Substitutions in an antibody Fv against endoribonuclease YbeY

The target is the bacterial endoribonuclease YbeY: MPLLINDSNIKIKSINKTLLKKTLIKTMEYLNIENRHIDITFINDSQMKMLNRKYAKKNISTDVLSFSVEGYDKELLGNIFISLNYAKKNTFNNSNSLVKEVKILCIHGILHLLGYDHSNKKSEKVMFDLQEKLYEKFR

The starting binder is an antibody Fv: VH: QVQLVQSGAEVKKPGESVKVSCKASGYNFTDSYIHWVRQAPGQGLEWMGWIDTENGNTQYNEKFKGRVTITADKSTSTAYMELSSLRSEDTAVYYCARFSYSRTYWGQGTTVTVSS VL: DIQMTQSPSSLSASVGDRVTITCKASQNVFFNLAWYQQKPGKAPKLLISSGSHLASGVPSRFSGSGSGTDFTLTISSLQPEDFATYFCQQYFPGDHTFGQGTKVEIK

The two are predicted to dock like this:
Amino acid sequence: MPLLINDSNIKIKSINKTLLKKTLIKTMEYLNIENRHIDITFINDSQMKMLNRKYAKKNISTDVLSFSVEGYDKELLGNIFISLNYAKKNTFNNSNSLVKEVKILCIHGILHLLGYDHSNKKSEKVMFDLQEKLYEKFR
Amino acid sequence: QVQLVQSGAEVKKPGESVKVSCKASGYNFTDSYIHWVRQAPGQGLEWMGWIDTENGNTQYNEKFKGRVTITADKSTSTAYMELSSLRSEDTAVYYCARFSYSRTYWGQGTTVTVSS
Amino acid sequence: DIQMTQSPSSLSASVGDRVTITCKASQNVFFNLAWYQQKPGKAPKLLISSGSHLASGVPSRFSGSGSGTDFTLTISSLQPEDFATYFCQQYFPGDHTFGQGTKVEIK
């Protein structure tokens, strides 16, 4: 099973995990990484802050953190951590549903694992255009 | 069928070096990390390090940093582990391994005996 | 460096018993934890990855649970072929350390 969605730490009862997984598997198929493994974990803000301090080498995101797991398994693309509280806060700012916001954050994390970034305007446009395309295609 | 085949047993004296080979077959060699894990008699497993067979990047257990060198030769699909300045406590079975979330592949092990 | 401590270091059990082995990490490894079985003179065999993912060909009587720092391997009904030594391994980025092992012996 190439995708693990783990909410044992923070429950996501308002989101259908089976449907989320289907969307993300189709996204992975489109990106030609369907044979890779990704772990997605929902965490609280305190855990996100700790991860950003200890393990992130790049500037901090408060809603999603992704990093490659080097050295264990080439099939393991990496880990994605999502702050559910931050995703909820984003729904107030952008009028997205929580489901849409979580899907976008997952896709965003997947693209980071593939080496996309948004450190300048050119890379930002490439990444966010692809992110929007993937969300709309597989929503 | 994925297979890792290691070089034969070695008997060494303290202060010498040993180089163990691990030949991979049955998959694209550059699609893996190769790990080295040792096990002293009656003891647990001790991770020594890995190599990314595609780019040659390595990570070593701090305990062995400075004494261990892990290399790979893409043309022969072979990884190597060299341990220098051997001590009697380095007597162990040395394994190469490829890890995966669904299964692992291990070499048959190479016994290295360090005796004065 | 992340240290892994298993409990117990050994146990005696009978065929059919429920066996529980724990593994504690010195730091949060989230779900980056594997369980291995090793029989004398053999290389280890993967049982569980990602804390709870059953490896290929492993009988369903094996299960893994936990996250973060506290992990459990459970054998629901011990079989004769399950008498072995069990190791946990964390693979969070950095070193990939093993626990010291738990020997499961015939009572």

Numbering is sequential along each chain. Binder residues are marked VH or VL, and unmarked residues belong to YbeY. The site centres on the target loop from V69 to L76, where G71 and Y72 lie among charged residues. Beside it are strands carrying N6, H37 and F81, and a helix carrying L51 and Y55. Nothing here is measured: the structures and the outcomes all come from computational prediction. Each round makes one substitution in the incumbent, the best design so far.

What does VH S100->G do in CDR-H3? It is predicted to be harmless, ranking about level with the starting design, which remains the incumbent. Serine only grazes Y72, D73 and E75, and glycine does the same. Neighbouring VH Y101 loses a backbone hydrogen bond to D73, at no evident cost. In this setting the serine side chain seems to contribute little.

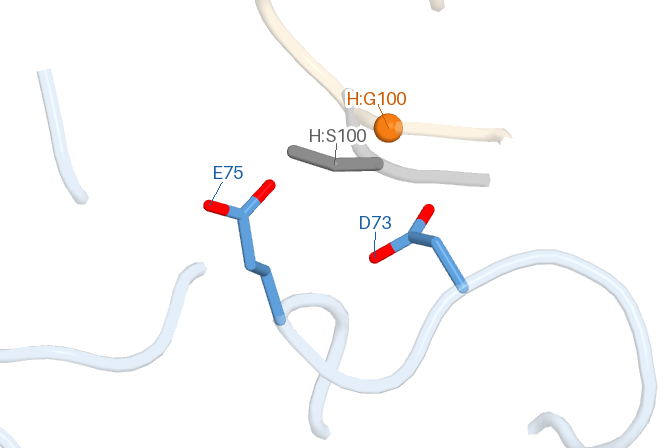
VH S100->G near D73 and E75, with the old side chain gray, the new one orange and target residues blue. Each close-up shows one of several predicted models, with close polar atoms joined by dashes; some don't hold up in repeat predictions, and the text doesn't count them.

How does VH Y33->K fare in CDR-H1? It is predicted to boost binding and gives a new incumbent. Tyrosine lies along the loop from E70 to K74 and hydrogen bonds to the G71 backbone, whereas lysine rests against G71 alone. VH D52 and VH E54 lose their salt bridges with K74, and VH Y101 loses its backbone bond to D73. In exchange, VH R98 forms a salt bridge with D73, VH F99 bonds to D73 backbone to backbone, and VH H35 packs against G71. The new hold on D73 may be worth more than everything surrendered.

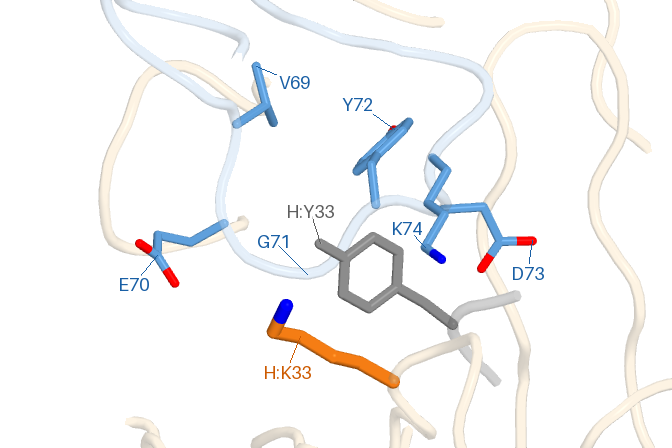
VH Y33->K beside the target loop from V69 to K74.

What follows from VL Y91->I in CDR-L3? The variant ranks far worse and is dropped. Tyrosine sits against V69 and Y72, but with isoleucine the Fv cannot be placed reliably, so there are no new contacts to interpret. A shorter, branched side chain may be unable to replace the phenol ring beside Y72.

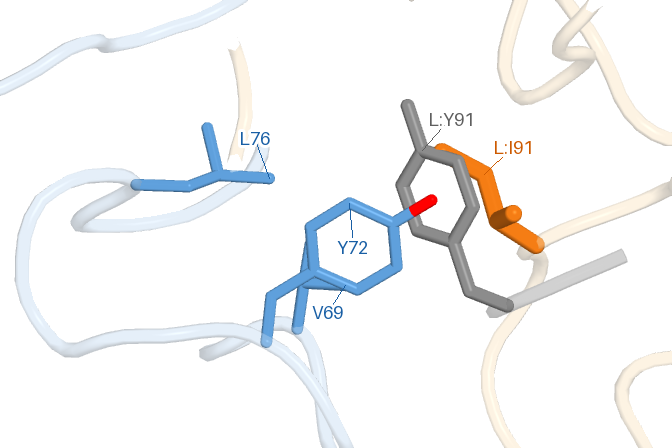
VL Y91->I with target residues V69, Y72 and L76.

What is the effect of VH W50->H in CDR-H2? It is predicted to diminish binding sharply, and tryptophan stays. The indole covers E70 and G71, while the histidine variant yields no trustworthy arrangement of the complex. Glycine leaves the target backbone accessible to a broad, flat ring, and histidine is plausibly too small and polar for that role.

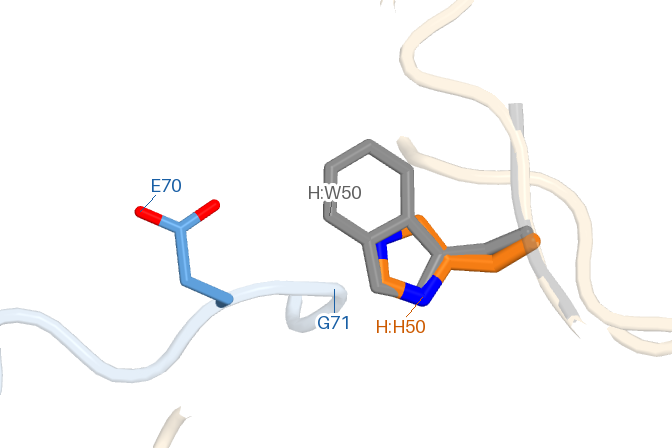
VH W50->H near E70 and G71, with the variant laid onto the earlier design's pose.

How does the design respond to VL F92->Y in CDR-L3? It is expected to be a much weaker binder, so phenylalanine is kept. That ring nestles against L51, Y55 and F81, a largely hydrophobic patch. Tyrosine adds only a hydroxyl, yet leaves the binding geometry uncertain. The hydroxyl might crowd the patch or be buried without a partner, though no reliable contacts confirm either idea.

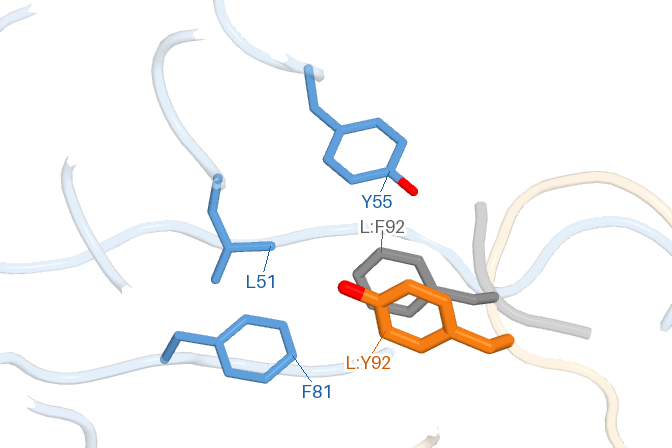
VL F92->Y with target residues L51, Y55 and F81.

What happens with VH S100->Y in CDR-H3? The substitution is predicted to be very harmful and is discarded. In the incumbent, serine now touches D73 and hydrogen bonds to it. The tyrosine variant has no dependable placement on YbeY, perhaps because a bulky ring cannot fit where CDR-H3 runs close to the target loop.

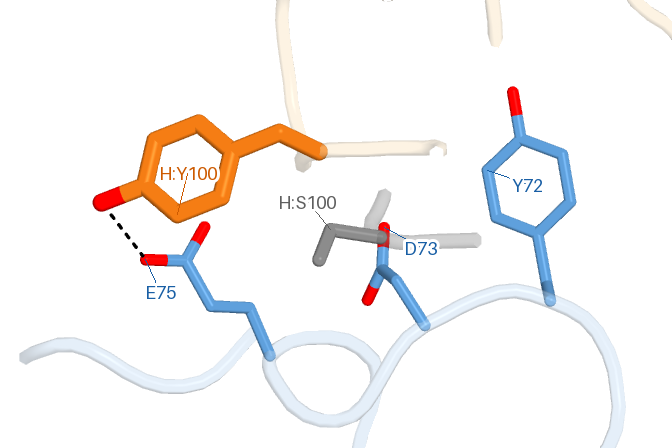
VH S100->Y with target residues Y72, D73 and E75.

Where does VL F31->Q in CDR-L1 leave the design? It ranks better and becomes the incumbent, carrying VH K33 with it. Phenylalanine leans on N6 and T41, both polar strand residues. Glutamine gives up T41 but keeps the contact with N6 and adds a hydrogen bond to it. An amide probably suits this surface because it can pair with asparagine as a hydrocarbon ring cannot.

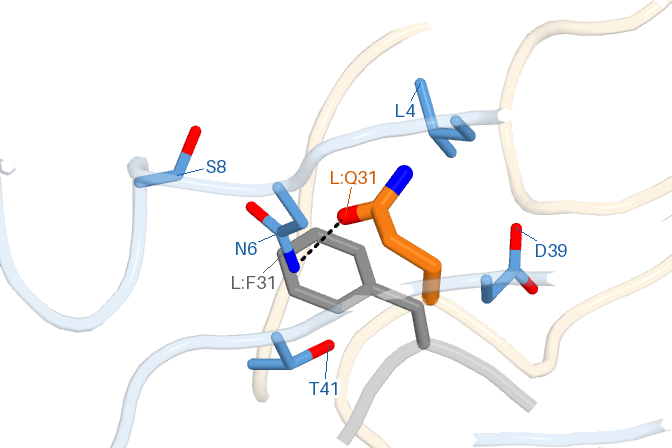
VL F31->Q with target residues L4, N6, S8, D39 and T41.

What does VH S100->G do in this incumbent? The variant is predicted to bind more weakly, and serine stays. Glycine loses the hydrogen bond to D73 and merely brushes Y72 and D73. The salt bridge from VH R98 to D73 also goes, as do the backbone bonds from VH Y101 and VH S102 to E75. A new salt bridge between VH D31 and K74 apparently cannot compensate. A substitution that is neutral in the starting design now has a cost, probably because serine has become part of a polar network.

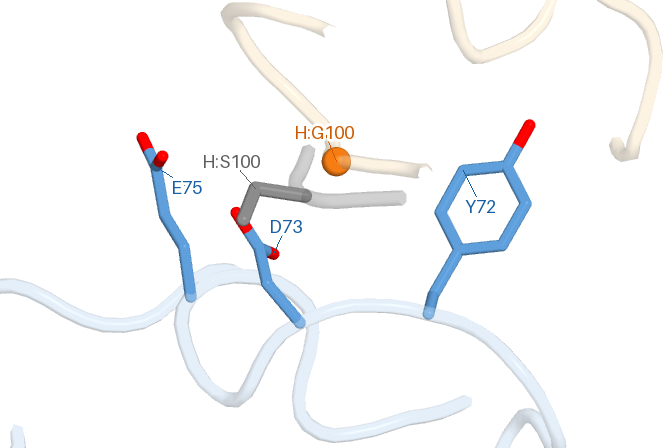
VH S100->G with target residues Y72, D73 and E75.

How does VH Y101->I play out in CDR-H3? It ranks worse and is not kept. Both side chains lie against H37, E75 and L76, but isoleucine lacks tyrosine's hydrogen bond to H37 and its backbone bond to E75. VH S100 also switches its hydrogen bond from D73 to E75. Since the packing partners are unchanged, the altered polar contacts are the likelier cause.

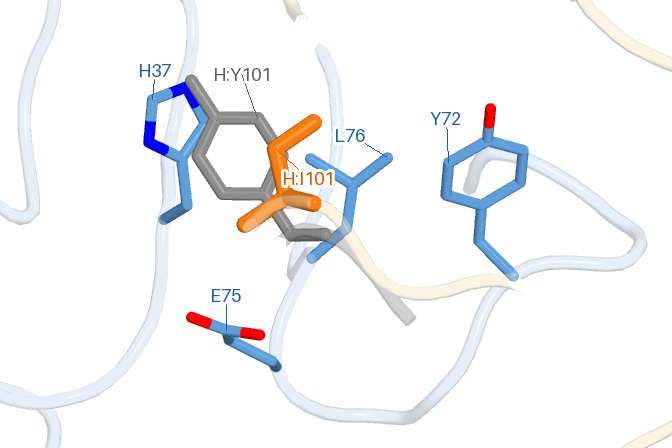
VH Y101->I with target residues H37, Y72, E75 and L76.

What comes of VH K33->Y, which restores the starting residue in CDR-H1? It is predicted to diminish binding greatly, so lysine remains. Where lysine touches only G71, tyrosine again spans E70 to K74 and bonds to the G71 backbone. The K74 salt bridges return, along with the backbone bond from VH Y101 to D73. However, VH R98 and VH F99 lose their bonds to D73, and VH H35 no longer packs against G71. This reverses the earlier exchange and suggests that how the loop is held matters more than how much of it one side chain covers.

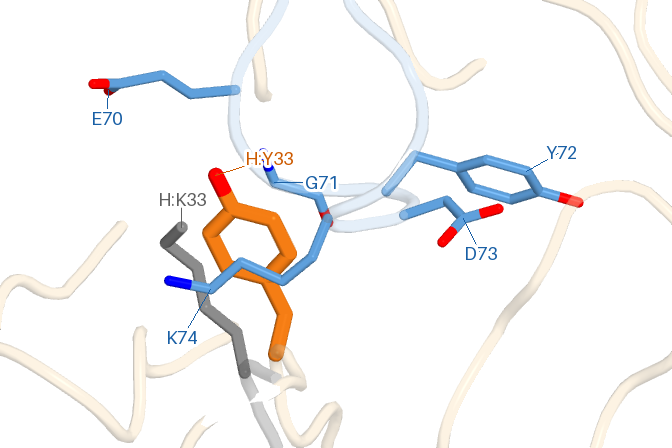
VH K33->Y beside E70 to K74, with the old binder laid onto the new pose.

What is the result of VL H96->F in CDR-L3? The variant is predicted to bind more tightly and takes over as the incumbent, retaining VH K33 and VL Q31. Histidine touches Y72 and hydrogen bonds to the E70 backbone. Phenylalanine forfeits that bond and fits against both G71 and Y72. A larger nonpolar ring seems to serve this part of the loop better than the polar contact does.

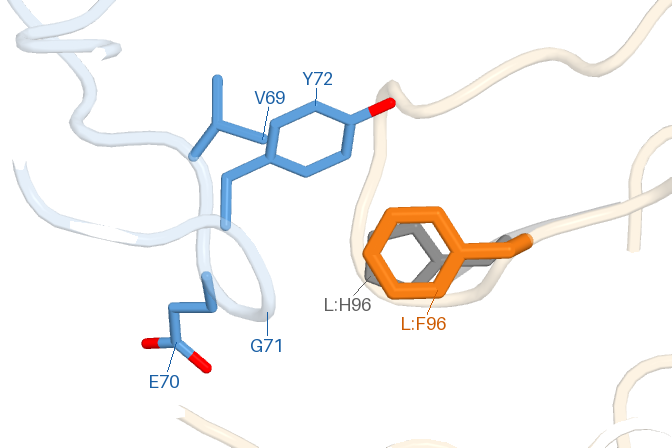
VL H96->F with target residues V69, E70, G71 and Y72.

How does VH K33->Y fare alongside VL F96? It ranks far worse, and the incumbent stands. Lysine's contact with G71 gives way to the same broad tyrosine contacts, the K74 salt bridges reappear, and VH R98 and VH F99 again release D73. The predicted preference for lysine therefore holds with either histidine or phenylalanine at VL position 96.

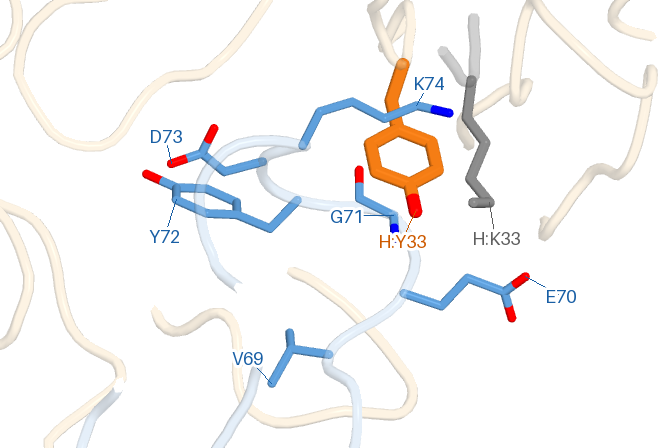
VH K33->Y beside the target loop from V69 to K74.

What does VL Y91->F bring to CDR-L3? It is predicted to be very harmful, and tyrosine is retained. Tyrosine here meets Y72 and L76, while phenylalanine keeps only Y72. Elsewhere VH W50 loses contact with E70, VL Q31 loses L4 and VH S102 loses its backbone bond to E75, although VH R98 gains packing against D73. Both isoleucine and phenylalanine lack the hydroxyl, which may help seat the interface. No hydrogen bond from it to the target is seen, however, so the contacts do not fully explain so large an effect.

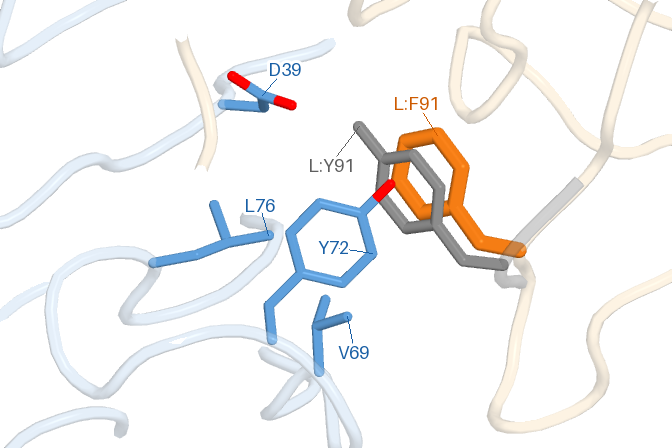
VL Y91->F with target residues D39, V69, Y72 and L76.

How does VH S102->K in CDR-H3 affect the design? It is expected to make a weaker binder and is set aside. Serine hydrogen bonds to E75 through both backbone and side chain. Lysine only lies against E75, forming no salt bridge despite their opposite charges. VH R98 and VH S100 gain packing against D73, but this seems a poor return for the lost bonds.

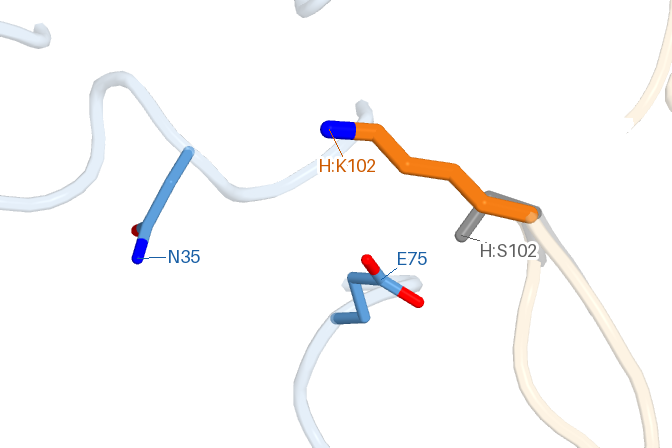
VH S102->K with target residues N35 and E75.

What happens with VL F30->L in CDR-L1? It ranks far worse, and phenylalanine stays. The ring contacts N9, L51 and F81, whereas the leucine complex is too uncertain to read. Hydrophobic character alone appears insufficient, and the reach and flat face of an aromatic ring may be what counts.

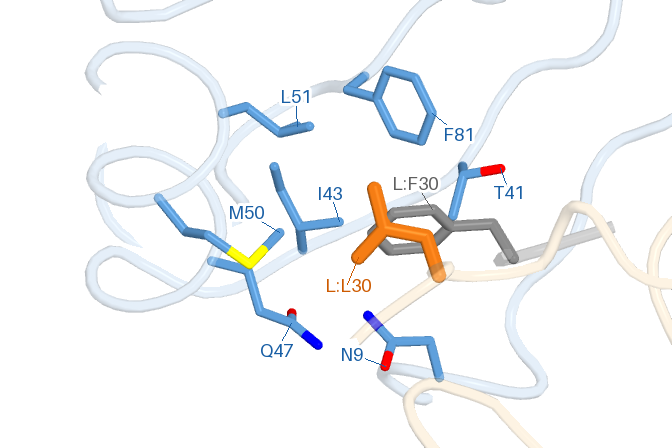
VL F30->L with target residues including N9, I43, L51 and F81.

The best design overall combines VH Y33->K, VL F31->Q and VL H96->F. It ranks far better than the start and has a confidently modelled interface. Its sequence is: VH: QVQLVQSGAEVKKPGESVKVSCKASGYNFTDSKIHWVRQAPGQGLEWMGWIDTENGNTQYNEKFKGRVTITADKSTSTAYMELSSLRSEDTAVYYCARFSYSRTYWGQGTTVTVSS VL: DIQMTQSPSSLSASVGDRVTITCKASQNVFQNLAWYQQKPGKAPKLLISSGSHLASGVPSRFSGSGSGTDFTLTISSLQPEDFATYFCQQYFPGDFTFGQGTKVEIK

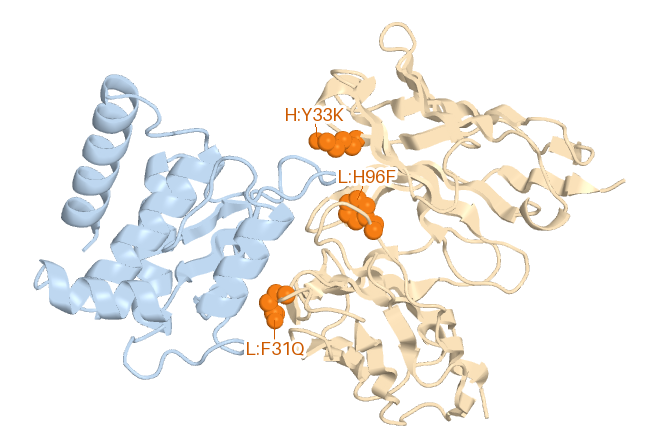
The whole final complex, with YbeY pale blue, the Fv pale orange and side chains that differ from the start as orange spheres.

Against this target, the predictions favor an aromatic enclosure for G71 and Y72, built from VH W50, VH F99, VL Y91 and VL F96. Along D73 and E75 they favor a polar network: a salt bridge from VH R98, backbone bonds from CDR-H3, and the small hydroxyl side chains of VH S100 and VH S102, with VH Y101 also bonding to H37. Lysine is preferred to tyrosine at VH position 33, apparently because it permits that hold on D73. The roles of VH R98 and VH F99 are inferred from contacts alone, since neither is substituted. Away from the loop, the predictions favor VL F30 and VL F92 on the hydrophobic patch around L51 and F81, and the amide of VL Q31 facing N6.

They disfavor shrinking the rings at VH W50 or VL F30, replacing the tyrosines at VL Y91 or VH Y101, adding a hydroxyl to VL F92, and exchanging the CDR-H3 serines for bulky residues. Once VH S100 bonds to D73, glycine there is also unfavorable, and so is restoring VH Y33, which regains the K74 salt bridges at the expense of the one to D73.